The target was a GyrI-like domain-containing protein from Paenibacillus. Its binding site combined helices, strands and loops, with aromatic side chains interspersed among charged and polar ones.

Target sequence: MKFRIENKEAFQVIGLYNRVTPIESGEHPGVEQVWRSLDQDTYAKLNSLNDAGPRRILHVNVGEGVRAKDDYDYYLAVASTRPCPDRFKSYTVSAMTWAVFEMTVPWEKERWHRIYGEWFPSSGYEQIAGPTFQVGPEIEIGLERQVDSGIEHDVELWLPVAKVR

Starting design, a three-helix minibinder of 89 residues: MSRRERSRRKTSEILDRMDEAMDEYEEALEAADDDADDPDEVARAKKAAYRHVTKRLNAIAKEPDFPPRLKTPLRQMLLDAWLTYRRHR

Predicted complex (target, then binder):
């Protein structure tokens, strides 16, 4: 499993937002609505705002609850130092220690076993409360390639962690 | 068997069931393409497959012993299911 540990300062993301209710979701989860809002004009605006961090689309999950059924905030966003336009929402990712895993989409089923079944139990780290996010492909590849799940893309999964005592 | 070992085994068993749901979902999407010439029937079958995998994953997540740390894989699998459905539409 290819991974790294990063200590990262706080940073802002700006993008599309929705509050998601995962358990009640059947036909139209709230994440679907965010992706349907991502058109060419919106994508171009996100590209122009992306002046910091990786030049990539971030999929950010923020939840205060500990249960799988608890609502969470979902952002489809870019790292940015700019003021947030009215049409978007901003979120400040706190300074944290991150476990960063290289992943591939379309998804490979064994990667979750590798992370949660193998890596965490032996790593000396535990996942802590905080946002989780996926770093998507480079924003320059264009909207069609961002949404085409049939084309293989390297991505990163960022999980907040702390050393186990 | 220790508490830690039981917890690791439970985590693995739940991940196996979630992976099985995703595998069966992808198979159902492919079968819909293979079985019908009627575009409306294909679209209905794919929508039904997507609803089914979503219900299966959420049912697993409602189980009282679902480990909280597995909500991250759950959220990612639900996103992956949507993106896959969108590609097949």
């Amino acid at each position: 499993m290819k991974f790294r540990i990063e200590n990262k300062e706080a940073f802002q993301v700006i993008g599309l937002y929705n509050r998601v209710t995962p358990i009640e979701s059947g036909e139209h989860p709230g994440v679907e609505q965010v992706w349907r809002s991502l058109d060419q004009d919106t994508y171009a605006k996100l590209n122009s705002l992306n002046d910091a961090g990786p030049r990539r689309i971030l999929h950010v999950n923020v939840g205060e609850g500990v249960r799988a059924k608890d609502d969470y905030d979902y952002y489809l966003a870019v790292a940015s130092t700019r003021p947030c336009p009215d049409r978007f929402k901003s979120y400040t990712v706190s300074a944290m220690t991150w476990a960063v895993f290289e992943m591939t989409v379309p998804w490979e089923k064994e990667r979750w076993h590798r992370i949660y079944g193998e890596w965490f139990p032996s790593s000396g780290y535990e996942q802590i409360a905080g946002p989780t996010f996926q770093v998507g492909p480079e924003i320059e590849i264009g909207l069609e390639r961002q949404v085409d799940s049939g084309i293989e893309h390297d991505v990163e999964l960022w999980l907040p962690v702390a050393k186990v005592r | 068997m220790s508490r830690r070992e039981r917890s690791r085994r439970k985590t693995s068993e739940i991940l196996d069931r979630m992976d099985e749901a995703m595998d069966e979902y992808e198979e159902a999407l492919e079968a819909a393409d293979d079985d019908a010439d009627d575009p409306d029937e294909v679209a209905r079958a794919k929508k039904a497959a997507y609803r089914h995998v979503t219900k299966r994953l959420n049912a697993i997540a409602k189980e009282p012993d679902f480990p909280p740390r597995l909500k991250t894989p759950l959220r990612q699998m639900l996103l992956d299911a949507w993106l896959t459905y969108r590609r097949h539409r």

All structures and binding outcomes described here were computed, and none has been tested by experiment. Each step changed the incumbent, the best binder up to that point.

Step 1 introduced R87A, and predicted binding stayed about the same. Near the end of helix 3, binder Arg87 had hydrogen-bonded to target Ser149 and rested against it and Gly150. Alanine made no lasting contact, suggesting that this link to a target loop contributed little. The starting design remained the incumbent.

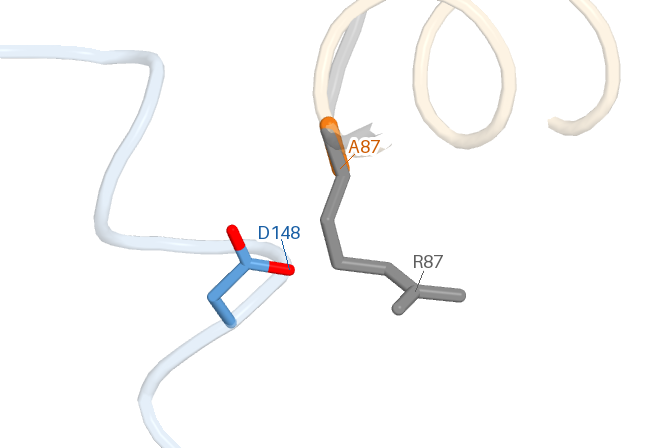
R87A near target Asp148, with the old binder overlaid on the new pose, the old side chain in gray, the new one in orange and the target in blue. In every panel, a dashed line is a polar contact in that particular model; some don't hold up in repeat predictions, and the text doesn't count them.

In step 2, D19W/R75I gave a poorer predicted binder and was dropped. In helix 1, binder Asp19 had only grazed target Lys109 and His113, whereas tryptophan lay against Lys109. In helix 3, isoleucine kept the arginine's contact with target Tyr72 and added Asn61. These added contacts did not explain the decline, and neither change was tested alone.

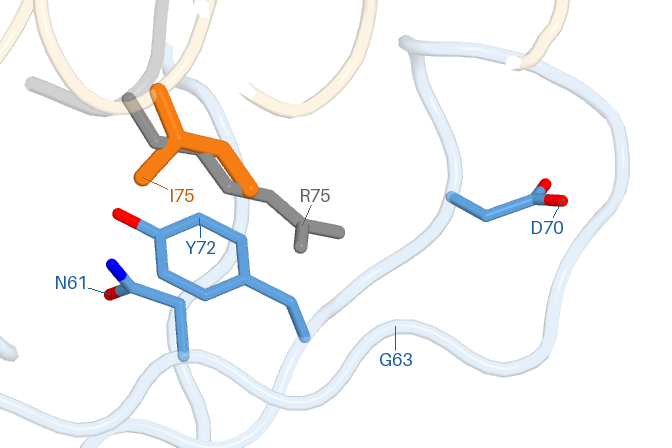
R75I with target Asn61, Gly63, Asp70 and Tyr72.

Step 3 combined P73L/W82E, and the modelled interface deteriorated sharply. Leucine touched target Trp112 and Tyr116, as binder Pro73 had. Farther along helix 3, binder Trp82 had lain against target Glu32; glutamate instead touched target His28 and Val31 and placed a negative charge beside Glu32. Repulsion was a plausible cause, although losing the compact proline may also have mattered. The pair was rejected.

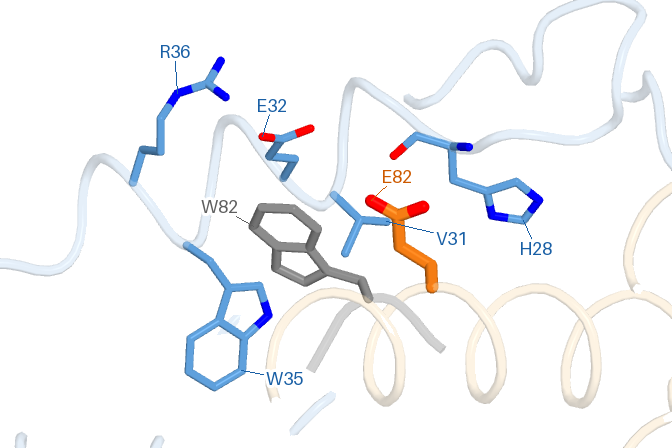
W82E with target His28, Val31, Glu32, Trp35 and Arg36.

With R51Y/L74K in step 4, predicted binding was much weaker, and the variant was discarded. It could not be placed reliably on the target, so its contacts were unknown. Binder Arg51 in helix 2 had formed a salt bridge with target Glu27, while binder Leu74 in helix 3 had no persistent target contact. A charge at this hydrophobic position may have disturbed the binder's own packing.

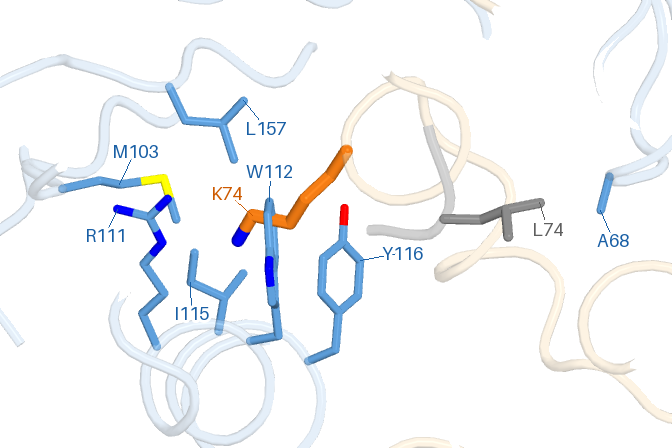
L74K overlaid on the earlier pose, with target residues including Arg111, Trp112, Ile115 and Tyr116.

Step 5, R75G/D80S, was disfavored by the calculation and was not kept. Glycine gave up the contact with target Tyr72. Serine lost the salt bridge from binder Asp80 to target Arg111 and only brushed target Trp107, against which the aspartate had packed. The bridge from binder Arg51 to target Glu27 also disappeared. These losses, or glycine's tendency to loosen helices, could account for the result.

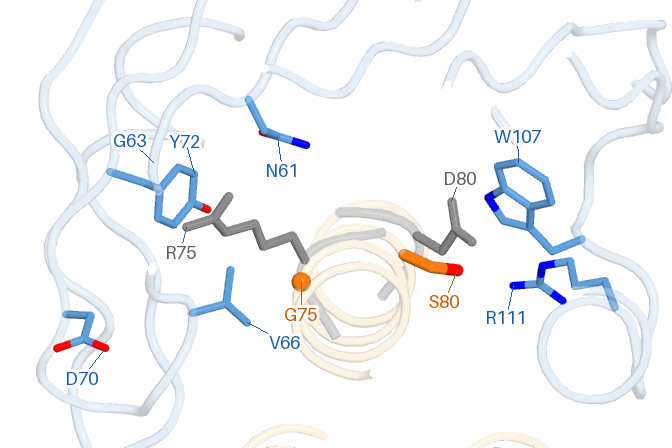
R75G/D80S with target residues including Tyr72, Trp107 and Arg111.

After L70K/L79I in step 6, computed binding went down steeply, and the incumbent stood. In helix 3, lysine still touched target Tyr116, as binder Leu70 had. Binder Leu79 had skimmed target Val31, Trp35, His59 and Tyr74, whereas isoleucine settled against target Tyr72. Partial burial of a charge or a poorly fitting β-branched side chain might have been responsible, but the contacts did not settle the question.

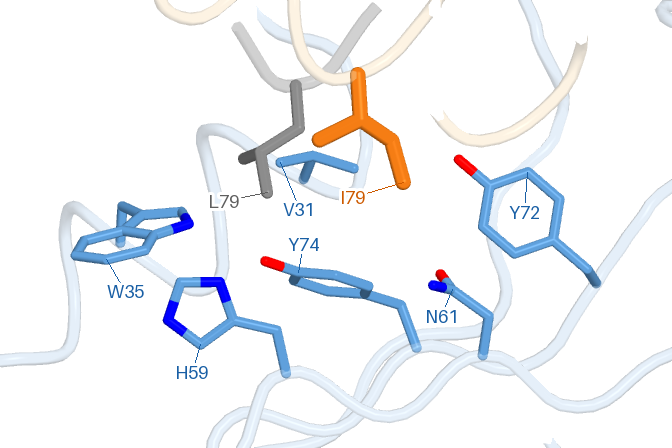
L79I with target Val31, Trp35, His59, Asn61, Tyr72 and Tyr74.

Step 7 made the single change L15K, which produced a far poorer predicted binder and was rejected. Binder Leu15 in helix 1 had nestled against target Trp112 and His113; with lysine, no dependable binding pose emerged. This aromatic patch probably needed a nonpolar partner, since removing water from a charged group is costly.

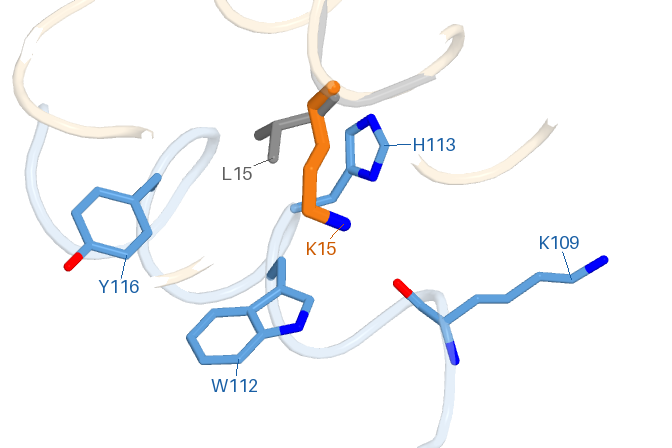
L15K overlaid on the earlier pose, with target Lys109, Trp112, His113 and Tyr116.

In step 8, L15F/P73R was strongly disfavored by the calculation and was set aside. Both original residues had touched target Trp112, but both replacements packed only against target Tyr116. The binder shifted, losing contacts that included its Arg8 with target Pro121 and its Leu70 with target Tyr116. The larger side chains may not have fitted around Trp112, though their separate effects were unresolved.

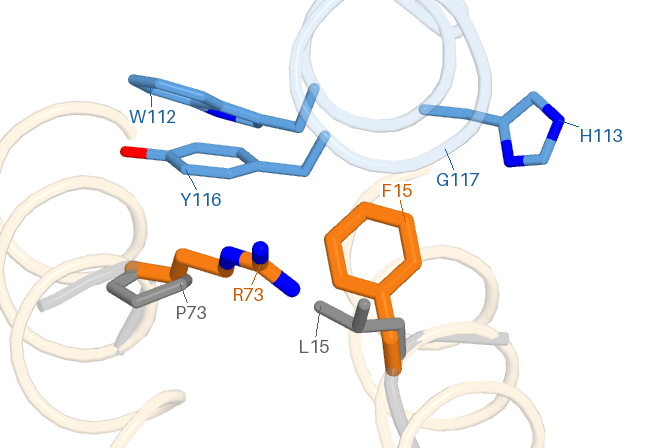
L15F/P73R with target Trp112, His113, Tyr116 and Gly117, the old binder overlaid on the new pose.

Step 9, L74M, left predicted binding essentially unchanged and was not adopted. Unlike leucine, methionine reached target Ala68. In a shifted pose, binder Gln76 and Trp82 gained hydrogen bonds to target Gln134 and Glu32, respectively, while contacts with target Gly26, Glu27 and Trp107 were lost. Gains and losses apparently balanced.

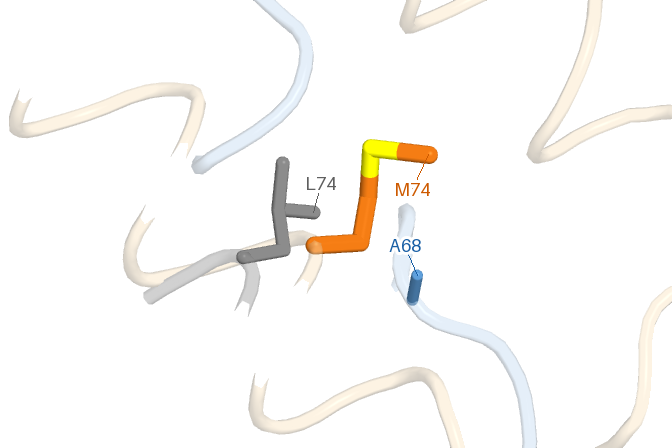
L74M with target Ala68.

Q76A followed in step 10, with little effect on computed binding, and was not retained. Alanine in helix 3 still touched target Trp112, as glutamine had, and binder Lys71 gained a contact with target Gly65. The glutamine amide therefore seemed to add little in this design.

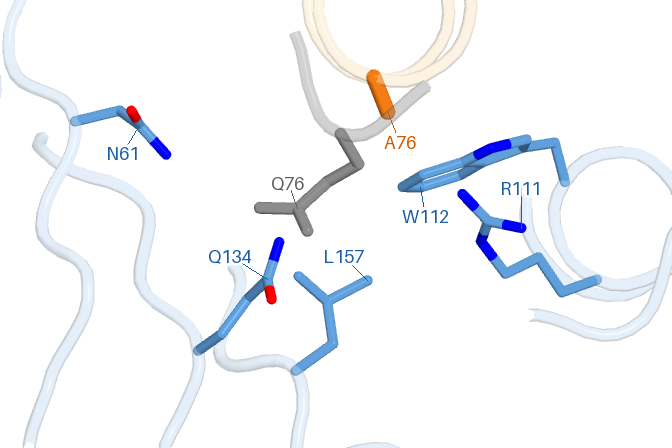
Q76A with target Asn61, Arg111, Trp112, Gln134 and Leu157.

Step 11 paired M77Q/L83P, and predicted binding was weaker. Glutamine preserved the methionine's contact with target Trp112, but with a more polar group, and proline lost the leucine's contact with target Trp35. The pose moved, bringing binder Tyr85 to target Trp35 and His59. Proline may have distorted helix 3, although either change could have contributed. Neither was carried forward.

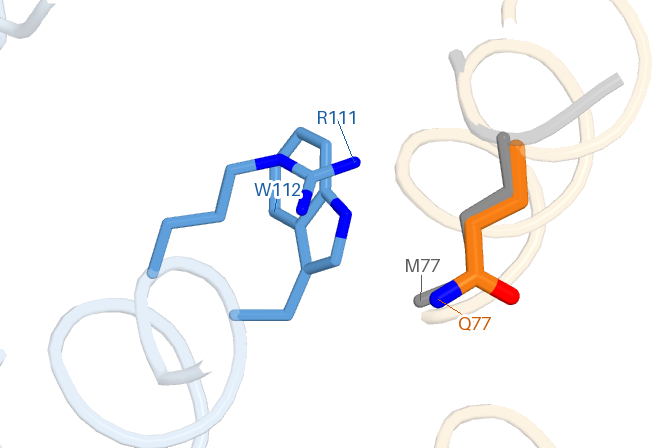
M77Q with target Arg111 and Trp112.

In step 12, R51H gave a comparable predicted binder, leaving the incumbent in place. Histidine rested against target Ser25 instead of bridging to Glu27. The binder repositioned, and its Thr72 and Gln76 gained contacts with target Trp112 and Trp107, respectively. The salt bridge thus appeared replaceable, making its loss alone an unlikely explanation for step 4.

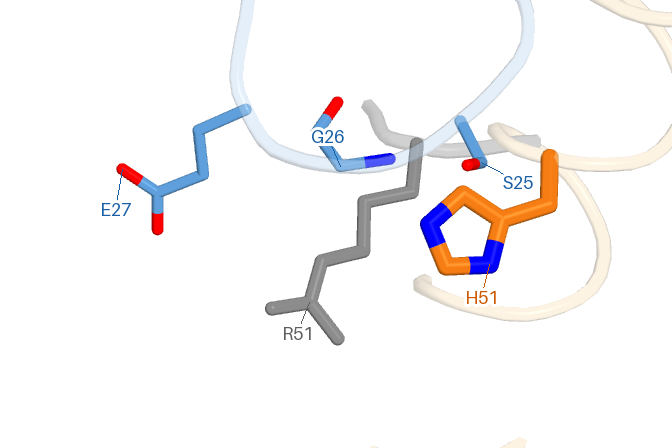
R51H with target Ser25, Gly26 and Glu27.

Step 13 introduced D80E, which was neutral in the calculation and was not kept. Glutamate preserved both the packing against target Trp107 and the salt bridge to target Arg111, while binder Glu26 gained a bridge to target Lys109. The site apparently accommodated an acid of either length.

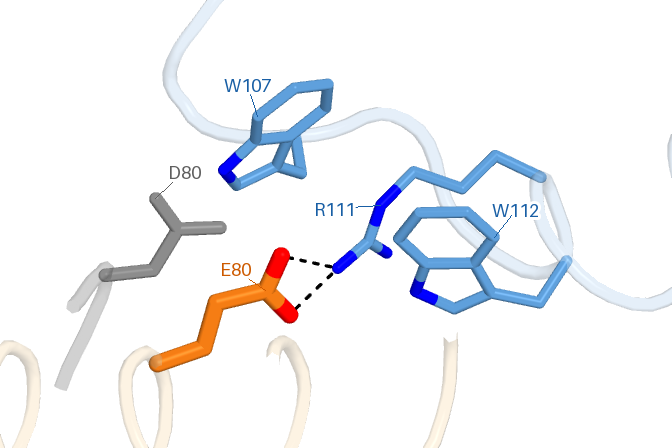
D80E with target Trp107, Arg111 and Trp112.

With R75N in step 14, computed binding held steady, and the incumbent stayed. Asparagine maintained the contact with target Tyr72 and added a hydrogen bond to target Glu64. Binder Lys62 also formed a salt bridge with target Glu24. Such polar links may have brought little because they replaced similar interactions with water.

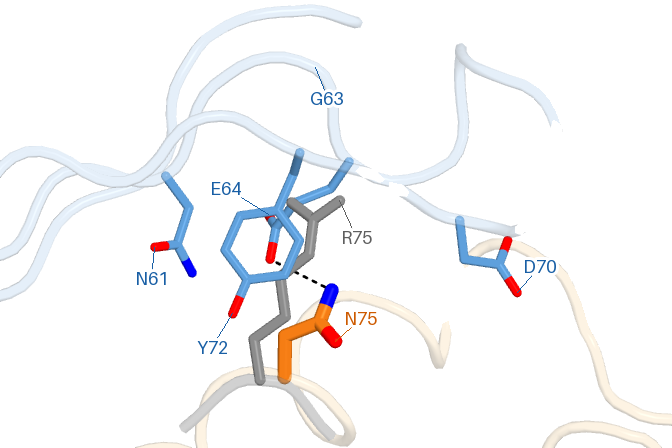
R75N with target Asn61, Gly63, Glu64, Asp70 and Tyr72.

Step 15, S12Y/R75Y, made no clear difference to predicted binding and was not adopted. In helix 1, tyrosine exchanged the backbone hydrogen bond between binder Ser12 and target His113 for packing against that histidine. Binder Tyr75 touched target Asn61 as well as Tyr72. There seemed to be room for both rings, but no net benefit from the pair.

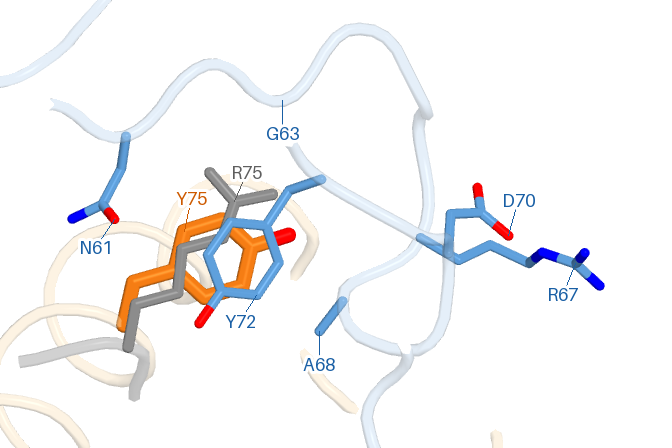
R75Y with target residues including Asn61, Arg67, Asp70 and Tyr72.

After P68A in step 16, the modelled interface was about as good as before, and the change was not retained. Binder Pro68, early in helix 3, had no stable target contact, and alanine only grazed target Val66. Binder Trp82 gained a contact with target Trp35, but position 68 itself appeared peripheral.

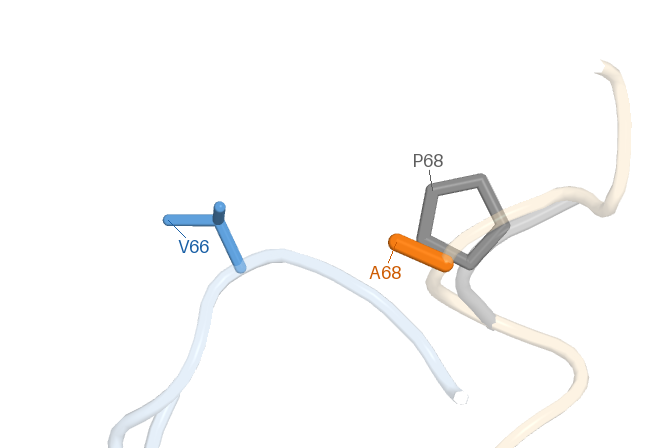
P68A with target Val66.

Step 17 introduced D23I, and the modelled interface improved. Binder Asp23 in helix 1 had lain against target Lys109 and formed a salt bridge with it. Isoleucine gave up the bridge but touched both Lys109 and target Trp107. Binder Glu26 also reached Trp107, binder Gln76 met target Leu157, and binder Lys62 bridged to target Glu24, while contacts with target Tyr116, Pro121 and Gly150 lapsed. Covering the tryptophan with a nonpolar side chain was probably worth more than the charge pair. This variant became the incumbent.

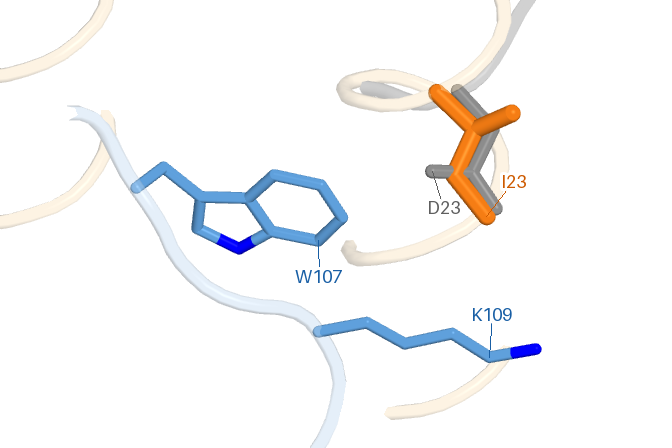
D23I with target Trp107 and Lys109.

Step 18 added R69I/Q76F to that design, and predicted binding was stronger. Binder Arg69 had only skimmed target Tyr116 in the incumbent, whereas isoleucine packed against Tyr116 and Gln127. Binder Gln76 had hydrogen-bonded to target Asn61 and Gln134 and touched Trp112 and Leu157. Phenylalanine forfeited those bonds but fitted among target Trp112, Thr132, Phe133, Gln134 and Leu157. In helix 1, binder Tyr25 and Leu29 took over from Met22 and Ile23 at target Trp107, and Ile23 also left target Lys109. Fuller nonpolar packing probably explained the gain, but neither change could be credited alone. Both were kept.

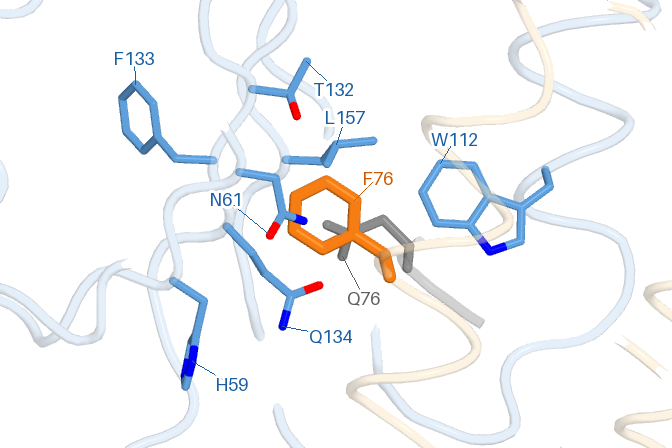
Q76F with target His59, Asn61, Trp112, Thr132, Phe133, Gln134 and Leu157.

The best design overall carried D23I/R69I/Q76F. It was a far better predicted binder than the starting design, and its interface was modelled with confidence.

Final sequence: MSRRERSRRKTSEILDRMDEAMIEYEEALEAADDDADDPDEVARAKKAAYRHVTKRLNAIAKEPDFPPILKTPLRFMLLDAWLTYRRHR

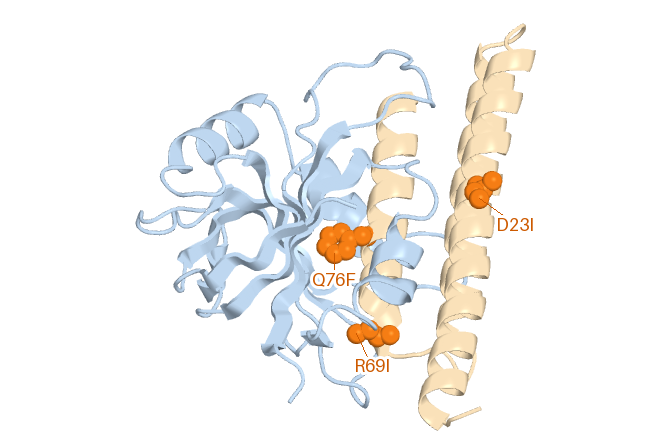
The final complex, with the target in pale blue, the binder in pale orange and the side chains that differ from the start as orange spheres.

Taken together, the predictions favored a binder that covered the target's aromatic residues with well-fitting nonpolar side chains. Helix 3 carried most of the interface. Binder Pro73, Phe76 and Met77, joined by Leu15 from helix 1, surrounded target Trp112; binder Ile69 lay against target Tyr116; and binder Trp82 and Leu83 covered target Trp35. Helix 1 also covered target Trp107, and isoleucine was favored over aspartate at binder position 23, although its direct contacts did not persist. Either acid suited binder position 80, opposite target Arg111, while binder positions 51, 68, 75 and 87 each accepted some substitution without predicted gain.

The clearest feature to avoid was lysine at binder position 15. On the less certain evidence of paired changes, the calculation also disfavored lysine at binder positions 70 and 74, larger residues in place of Pro73, an acid at 82 beside target Glu32, loss of the acid at 80, and a new glycine or proline within helix 3.